# Fitting a minibinder to an archaeal NUDIX hydrolase

How does a small protein cover a surface where greasy and charged side chains lie side by side? The site on this archaeal NUDIX hydrolase mixes leucines, prolines and aromatic rings with glutamates and an arginine. A binder must shield the nonpolar parts from water without stranding the polar groups among them.

The target sequence, which may be one domain of the enzyme: MNLMWTYVIAFTEDLSSFVMVRSRKRGGWEMPGGGGLEGETPLQTSRREFREETGYELITREEWSTPLEDGIVHFGLIGSGDPSRRSMREIEEVGIFDELPRPLAFPREEYAPLLELGRRLLS

The starting design, a 67-residue minibinder: PRFSKRSILAISLKLYILKQNPDMSLDEAVEFVDKIFSKGEDYAKEFLDALQNPDLAKEELEEFMKQ

A model of the two together, with the target as the first chain:
């Protein structure tokens, strides 16, 4: 079973802002991500989940990642696309923010250090 | 909460170690954090607290590296 979950933190090119999604299930803002499909690498999972949930392509590199829990977080840049291409069934809204929005699906301390780390890595 | 406090601690340690060592790679920071955790989670928490204090951060890293 190759079903590692992934988590994606993606920035605008100038690193000032980042993309989040608001799922129908939780109602609060969270980072894109999800579980792998059979035969996928974690990077393939991250690229697919990002495209499906935000409508954007992910610009990333293998080394822009770090373990997190029993999964992995990938960092990258927001590529081509737009939110109209997202999975409308799962995702109510896509937003690009320069500060963490309200309400969050999970506590702020889960995001703030990851965002700071991502900016450091990509700068 | 989706992620454990230990996992958030590990991410925060990587961040602050990289802040103090601009030329260090992420892989090197991971190894450093593993070494810190080998001394125990309470030690790692105190290490992070020291790294977050700019007056103490450089000295704390230097002392650890001597070990």
């Amino acid at each position: 079973m190759n079903l590692m979950w992934t988590y994606v933190i993606a920035f605008t090119e100038d690193l000032s802002s980042f993309v989040m999604v608001r799922s129908r299930k939780r109602g609060g803002w969270e980072m894109p991500g999800g579980g792998g499909l059979e035969g996928e690498t974690p990077l393939q999972t991250s690229r697919r989940e990002f495209r499906e949930e935000t409508g954007y392509e992910l610009i990333t590199r293998e080394e822009w990642s770090t373990p997190l829990e029993d999964g992995i977080v990938h960092f990258g840049l927001i590529g081509s696309g737009d939110p109209s291409r997202r999975s409308m069934r799962e995702i109510e809204e896509v937003g690009i923010f320069d500060e963490l929005p309200r309400p969050l699906a999970f506590p702020r301390e889960e995001y703030a250090p990851l965002l700071e780390l991502g900016r450091r890595l990509l700068s | 909460p989706r992620f454990s406090k230990r996992s958030i601690l590990a991410i925060s340690l990587k961040l602050y170690i990289l802040k103090q060592n601009p030329d260090m790679s992420l892989d090197e920071a991971v190894e450093f954090v593993d070494k810190i955790f080998s001394k125990g989670e309470d030690y790692a928490k105190e290490f992070l607290d020291a790294l977050q204090n700019p007056d103490l951060a450089k000295e704390e890293l230097e002392e650890f590296m001597k070990q």

Every structure and outcome described here is a computed prediction, not an experimental measurement.

At the start, the binder's N-terminal loop lies against target Tyr7, Glu69, Phe106 and Glu110. Its first helix runs along the target helix bearing Pro113, Leu114 and Leu117, and its second reaches target Leu121. Each variant is made from, and compared with, the best design so far, called the working design.

## Lys14Gln and Leu26Met

The Lys14Gln and Leu26Met substitutions are predicted to boost affinity for the target. In the binder's first helix, Gln14 keeps the lysine's hydrogen bond to target Thr66. In the second, Met26 reaches target Thr66 and Leu117 as well as Leu121. Binder Ile11, Leu15 and Val30 gain packing against target Leu68, Leu117 and Pro67, respectively.

Flexible methionine may let the surfaces settle closer, though neither substitution is tested alone. Both enter the working design.

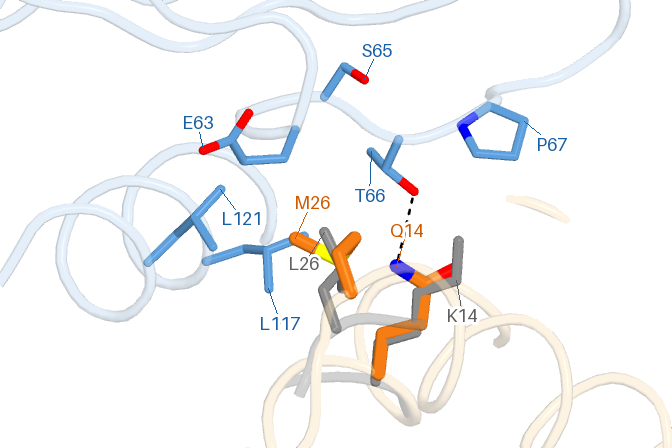
Leu26Met and Lys14Gln near target Thr66, Pro67, Leu117 and Leu121, with old side chains in gray, new ones in orange and target residues in blue. Only one of the repeated predictions is pictured each time, with dashes for its possible hydrogen bonds; the text follows the consensus of the predictions, so the two can differ.

## Ile8Tyr, Gln14Tyr and Pro22Tyr

Consider Ile8Tyr, Gln14Tyr and Pro22Tyr, which together greatly worsen predicted binding. Beforehand, binder Ile8 rests on target Glu110, Gln14 hydrogen-bonds to target Thr66, and loop residue Pro22 grazes target Arg120. The variant cannot be placed reliably on the target. Bulky rings may crowd the interface, but no single tyrosine can be blamed, and none is kept.

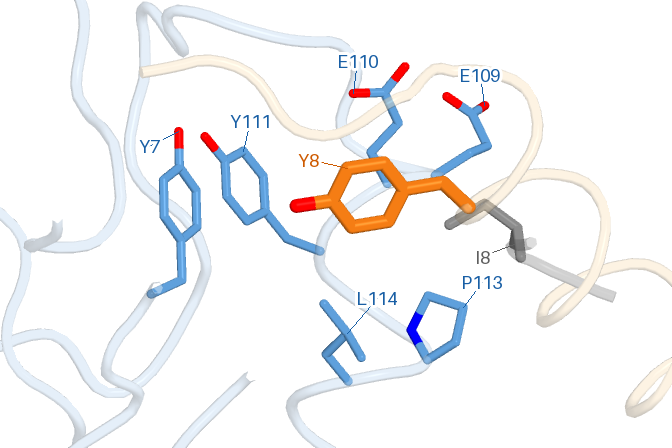
Ile8Tyr beside target Glu109, Glu110, Pro113 and Leu114.

## Leu15Ile

If Leu15Ile is made, binding is expected to improve. Leucine at this first-helix position contacts target Glu116 and Leu117, and isoleucine adds target Pro113. Branching nearer the backbone seems to suit the target helix, even though binder Leu18 loses a backbone hydrogen bond to target Arg120. Ile15 is carried forward.

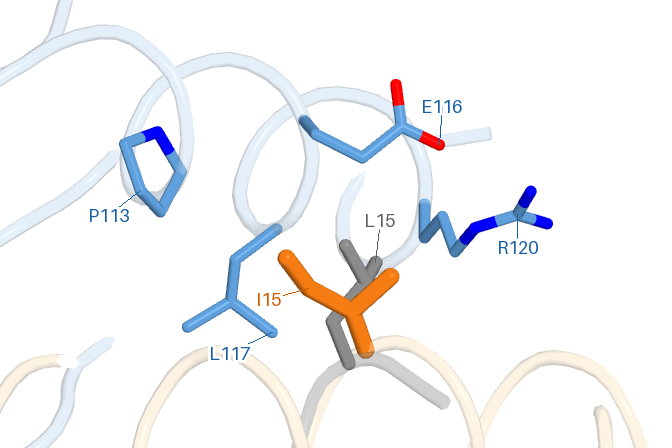
Leu15Ile against target Pro113, Glu116, Leu117 and Arg120.

## Ser25Pro, Glu46Lys and Gln52Lys

What Ser25Pro, Glu46Lys and Gln52Lys produce is tighter predicted binding. None of these positions touches the target steadily, before or after, so contacts do not explain the gain. Proline may stiffen the loop before the binder's second helix, and the third-helix lysines may complement the site's glutamates from a distance. All three join the working design.

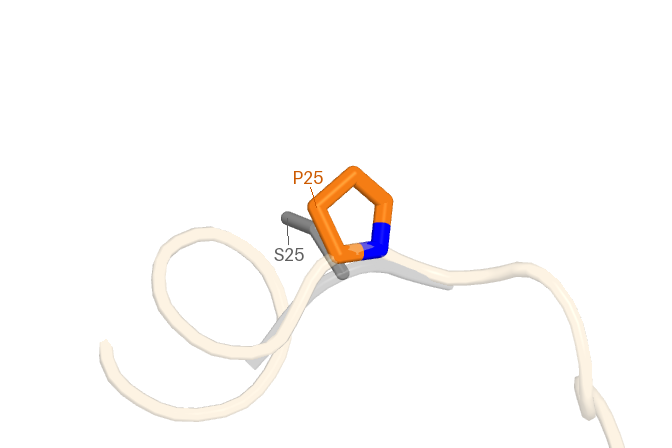
Ser25Pro in a binder loop, with no target residue near enough to be drawn.

## Pro1Arg, Arg2Lys and Ile15Trp

The prediction for Pro1Arg, Arg2Lys and Ile15Trp flags a large affinity loss. In the working design, Pro1 only brushes the target. Arg2 lies against target Tyr7 and Phe106, hydrogen-bonds to Tyr7 and Tyr111, and forms a salt bridge with Glu110, while binder Ile15 fits against the target helix.

No dependable arrangement emerges for the variant. Tryptophan may be too large for position 15, and the loop may lose its hold as well. The substitutions are dropped.

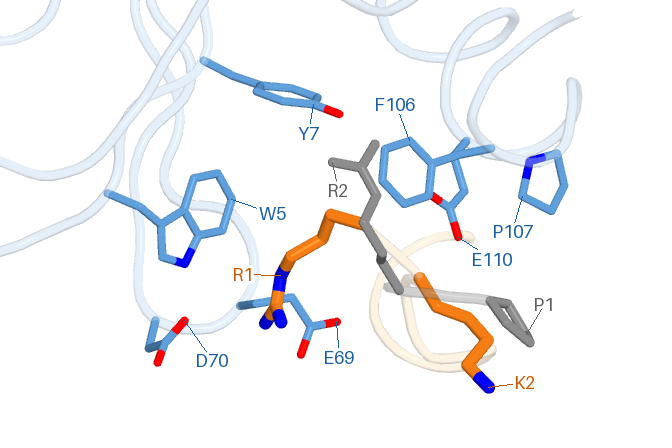
Pro1Arg and Arg2Lys, overlaid on the earlier design's pose, near target Tyr7, Phe106 and Glu110.

## Ile11Val and Gln14Ser

For the Ile11Val and Gln14Ser variant, modelled binding is far weaker than that of the working design. Val11 still meets target Pro113, Leu114 and Leu117 but no longer reaches Leu68. Ser14 loses the hydrogen bond to target Thr66. Binder Arg2 also gives up its salt bridge and sits near the like charge of target Arg26.

Both new side chains are plausibly too short to span the gap from the first helix to the target strand. Neither is retained.

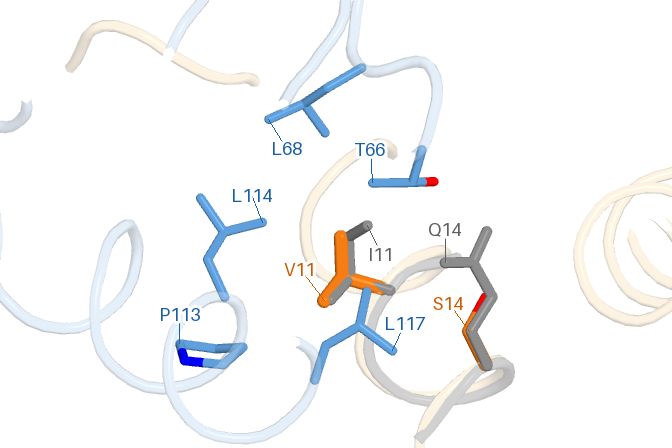
Ile11Val and Gln14Ser facing target Thr66, Leu68, Pro113, Leu114 and Leu117.

## Asn21Arg, Glu31Lys and Glu60Lys

The Asn21Arg, Glu31Lys and Glu60Lys substitutions raise computed affinity. They lie in a binder loop, the second helix and the fourth helix, with no lasting target contact in either form. Elsewhere, binder Gln14 gains packing against target Leu117, and Val30 against target Thr66. The added positive charge may favor this glutamate-bearing site, although direct contacts cannot confirm that. All three are kept.

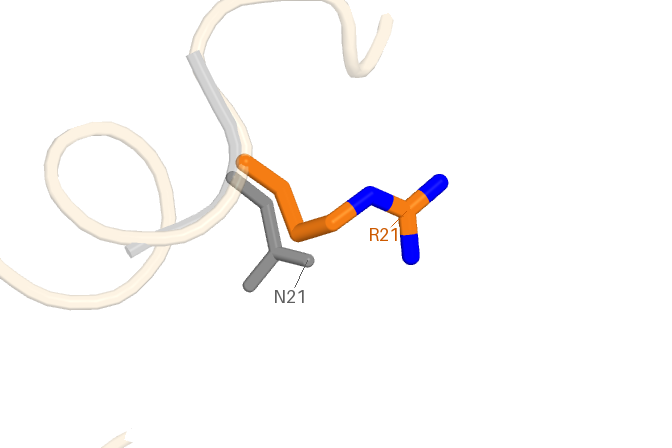
Asn21Arg in a binder loop, with no target residue close enough to show.

## Ser7Ala, Tyr16Glu and Met65Arg

Consider Ser7Ala, Tyr16Glu and Met65Arg, which leave predicted binding about where it was. In the binder's first helix, Ala7 replaces serine's hydrogen bond to target Glu69 with simple packing. Binder positions 16 and 65 stay off the interface, and Arg2 loses its salt bridge to target Glu110. These polar contacts appear dispensable, unless the substitutions offset one another. The working design is unchanged.

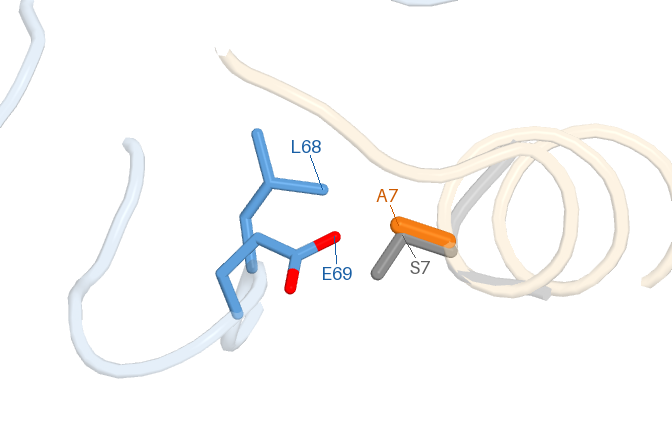
Ser7Ala next to target Leu68 and Glu69.

## Pro1Lys, Arg2Gln and Val30Ile

If Pro1Lys, Arg2Gln and Val30Ile are made, binding is expected to be severely compromised. Lys1 engages the target more than proline does, touching Trp5 and Tyr7 and forming salt bridges with Glu69 and Asp70. However, Gln2 loses arginine's contacts with target Tyr7 and its polar bonds to Glu110. In the second helix, Ile30 keeps target Pro67 but loses Thr66.

The new salt bridges apparently cannot repay these losses, and the variant is set aside.

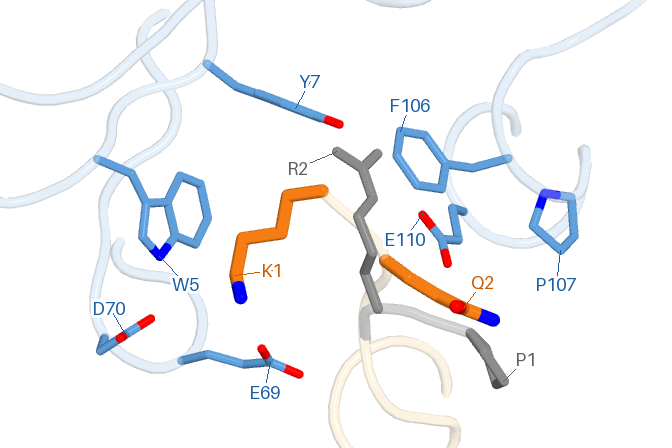
Arg2Gln and Pro1Lys among target Trp5, Tyr7, Glu69, Asp70, Phe106 and Glu110.

## Arg2Val, Ser4Met and Ile8Glu

What Arg2Val, Ser4Met and Ile8Glu produce is much weaker predicted binding, with no trustworthy placement on the target. Valine lacks arginine's reach toward target Tyr7 and Phe106, and methionine lacks the hydroxyl that binder Ser4 offers target Glu69. Glu8 puts a negative charge where isoleucine skims target Glu109. Any of these could contribute, and all are discarded.

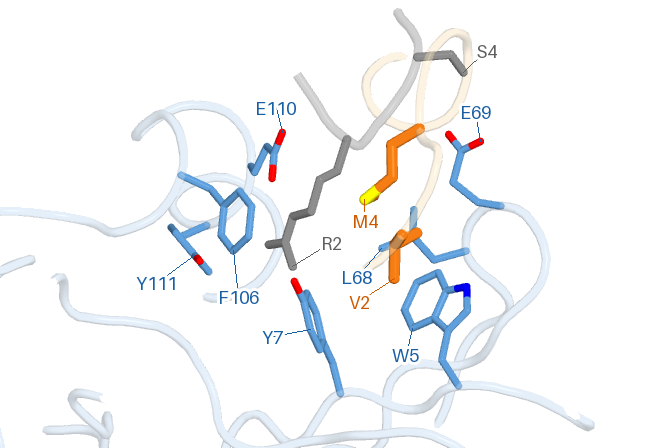
Arg2Val and Ser4Met, superposed on the earlier design's pose, near target Tyr7, Glu69, Phe106 and Glu110.

## Arg2Trp

Arg2Trp is flagged for a large loss of computed affinity. Tryptophan retains contact with target Phe106 and the backbone hydrogen bond to Glu110, but loses the salt bridge and both the packing and the hydrogen bond with target Tyr7. A rigid ring system probably cannot follow the path that arginine takes past these aromatics. Arg2 stays.

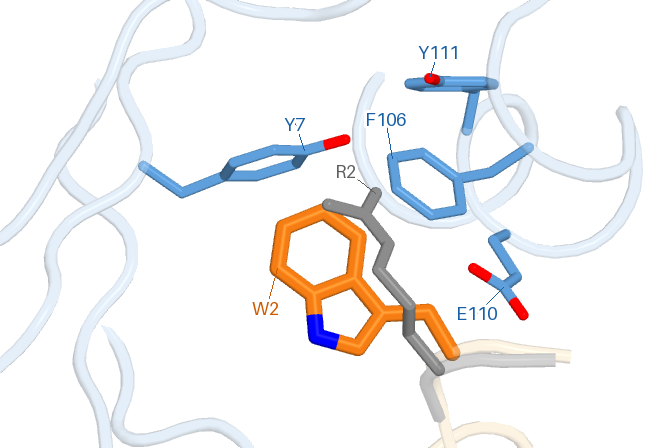
Arg2Trp beside target Tyr7, Phe106, Glu110 and Tyr111.

## Phe3Tyr and Lys19Glu

For the Phe3Tyr and Lys19Glu variant, predicted binding is weaker than that of the working design. In the first helix, Glu19 turns a like-charge encounter with target Arg120 into a salt bridge. In the loop, Tyr3 keeps target Leu68 and Glu110 but loses Trp5, Tyr7 and Glu69. The added hydroxyl may displace the ring and outweigh the better charge pairing, though the effects are not separated. Neither substitution advances.

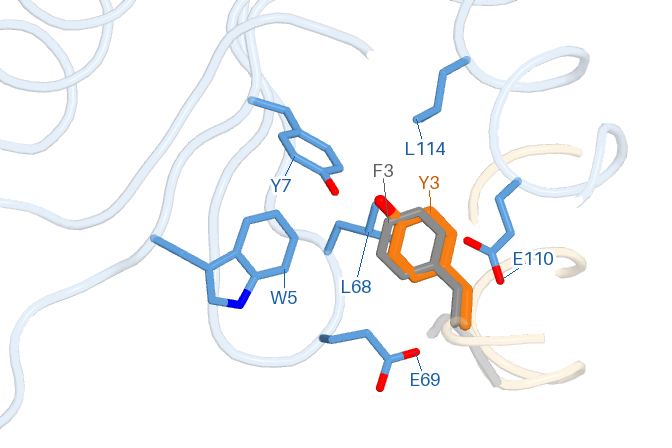
Phe3Tyr among target Trp5, Tyr7, Leu68, Glu69 and Glu110.

## Arg2Lys

The Arg2Lys substitution is predicted to compromise affinity. Lysine preserves the positive charge, yet holds only the backbone hydrogen bond to target Glu110. The salt bridge and the contacts with target Tyr7 and Phe106 disappear. Charge alone therefore seems insufficient here, and the working design keeps arginine.

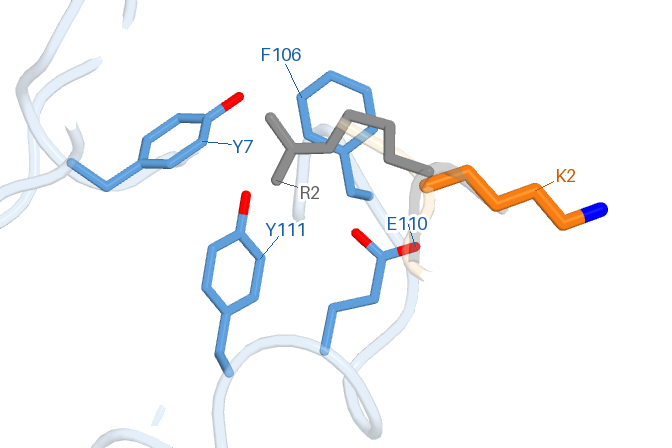
Arg2Lys near target Tyr7, Phe106 and Glu110.

## Ala29Ile

Consider Ala29Ile, which improves modelled binding. Neither side chain at this second-helix position makes steady contact with the target. Binder Leu18 gains packing against target Arg120 and Leu121, while Met26 loses target Leu117 and Val30 loses target Thr66. The larger side chain may adjust how the binder's helices sit together, an indirect effect that remains an inference. Ile29 is adopted.

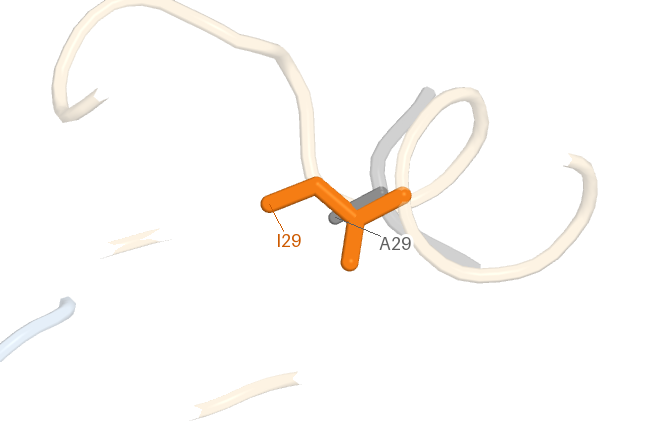
Ala29Ile in the binder's second helix, with no target residue within drawing range.

## Arg2Met

If Arg2Met is made, binding is expected to be essentially untouched. Methionine gives up the hydrogen bond to target Tyr7 and the salt bridge to Glu110. It keeps the backbone hydrogen bond and still lies against both target Tyr7 and Phe106.

Lysine and tryptophan each lose Tyr7 and fare worse, which suggests that covering both rings matters more than charge. With no clear gain, Arg2 remains.

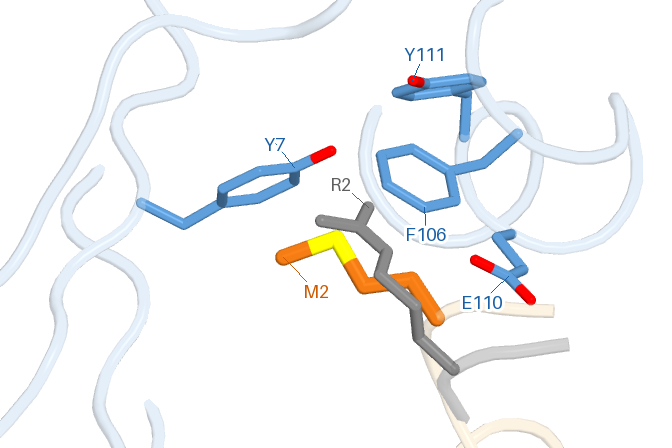
Arg2Met alongside target Tyr7, Phe106 and Glu110.

## Met26Asp

What Met26Asp produces is far weaker computed binding. Binder Met26 rests against target Leu121, whereas the aspartate variant finds no convincing bound position. A short, charged side chain is costly to remove from water and probably makes a poor partner for leucine. Methionine is retained.

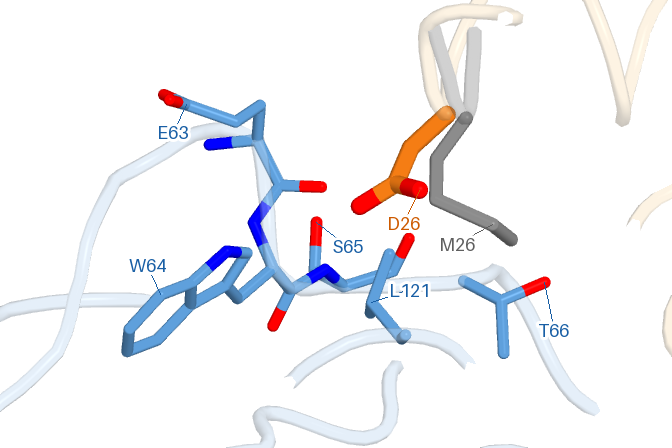
Met26Asp, laid over the earlier design's pose, near target Glu63, Thr66 and Leu121.

## Gln14Trp

The prediction for Gln14Trp flags a steep fall in affinity. Tryptophan contacts target Thr66, Leu68 and Leu117 but loses glutamine's hydrogen bond to Thr66. Binder Ile11 also loses target Leu117, and Ile15 loses target Arg120, although Met26 regains Leu117. The ring seems to gain its packing at the expense of a polar bond and its first-helix neighbors. Gln14 stays.

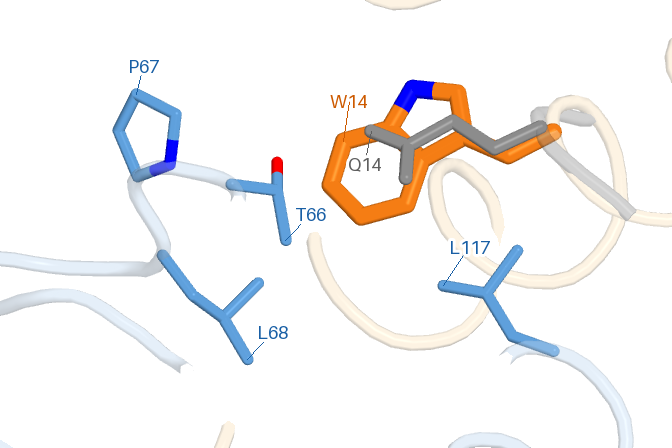
Gln14Trp facing target Thr66, Pro67, Leu68 and Leu117.

## Phe3Tyr, Ile11Lys and Leu18Gly

For the Phe3Tyr, Ile11Lys and Leu18Gly variant, predicted binding is far weaker than that of the working design, and its placement is uncertain. Lys11 brings a charge to the nonpolar patch of target Leu68, Pro113, Leu114 and Leu117. Gly18 removes the side chain covering target Arg120 and Leu121 and may loosen the helix, while Tyr3 alters the ring beside target Tyr7. Their separate costs are unknown, and none is kept.

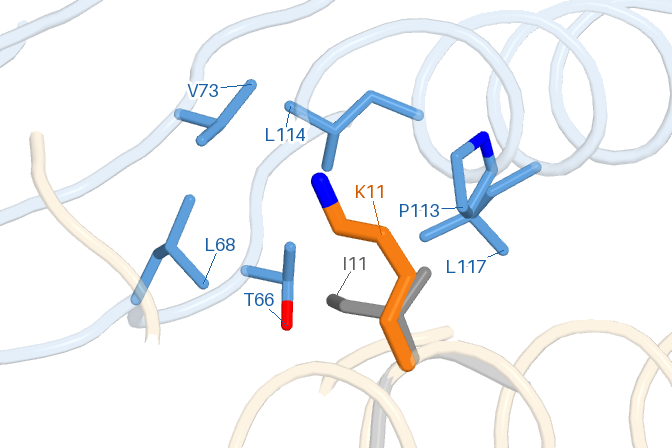
Ile11Lys, placed on the earlier design's pose, amid target Leu68, Pro113, Leu114 and Leu117.

## The final design

The best design overall is the one reached with Ala29Ile. It also carries Lys14Gln, Leu15Ile, Asn21Arg, Ser25Pro, Leu26Met, Glu31Lys, Glu46Lys, Gln52Lys and Glu60Lys. Its predicted binding is far better than that of the starting design, and its interface is modelled with confidence.

The final sequence: PRFSKRSILAISLQIYILKQRPDMPMDEIVKFVDKIFSKGEDYAKKFLDALKNPDLAKEKLEEFMKQ

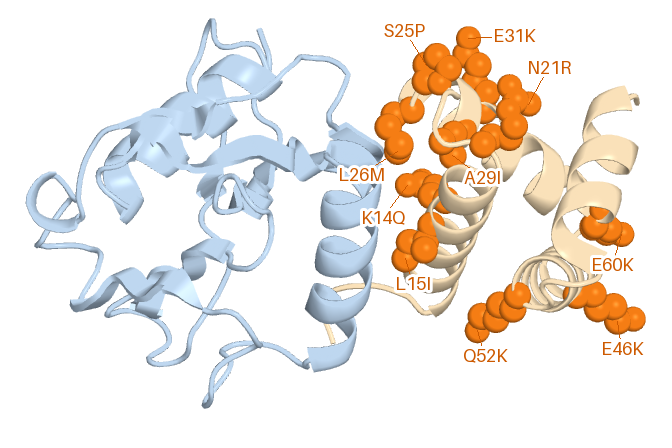
The final complex, with the target in pale blue, the binder in pale orange and side chains that differ from the start as orange spheres.

## What this target wants from a binder

In the binder's N-terminal loop, the predictions favor arginine or methionine at position 2, covering both target Tyr7 and Phe106. Beside it, phenylalanine at position 3 fits against target Tyr7 and Leu68, though its replacements come only in combinations. Backbone hydrogen bonds tie this loop to target Glu69 and Glu110.

Along the helices, they favor medium-sized nonpolar side chains: Ile11 on target Leu68, Pro113, Leu114 and Leu117, Ile15 along the target helix, and Leu18 and Met26 at target Leu121. Position 14 suits glutamine, which can hydrogen-bond to target Thr66. Away from the interface, they favor Ile29 and the sets of substitutions that add positive charge, one of which includes Pro25.

The predictions argue most directly against tryptophan at positions 2 and 14, lysine at position 2 and aspartate at position 26. Combined substitutions also caution against shortening positions 11 and 14 or placing a charge at 11. Overall, they favor preserving close packing over trading it for new salt bridges.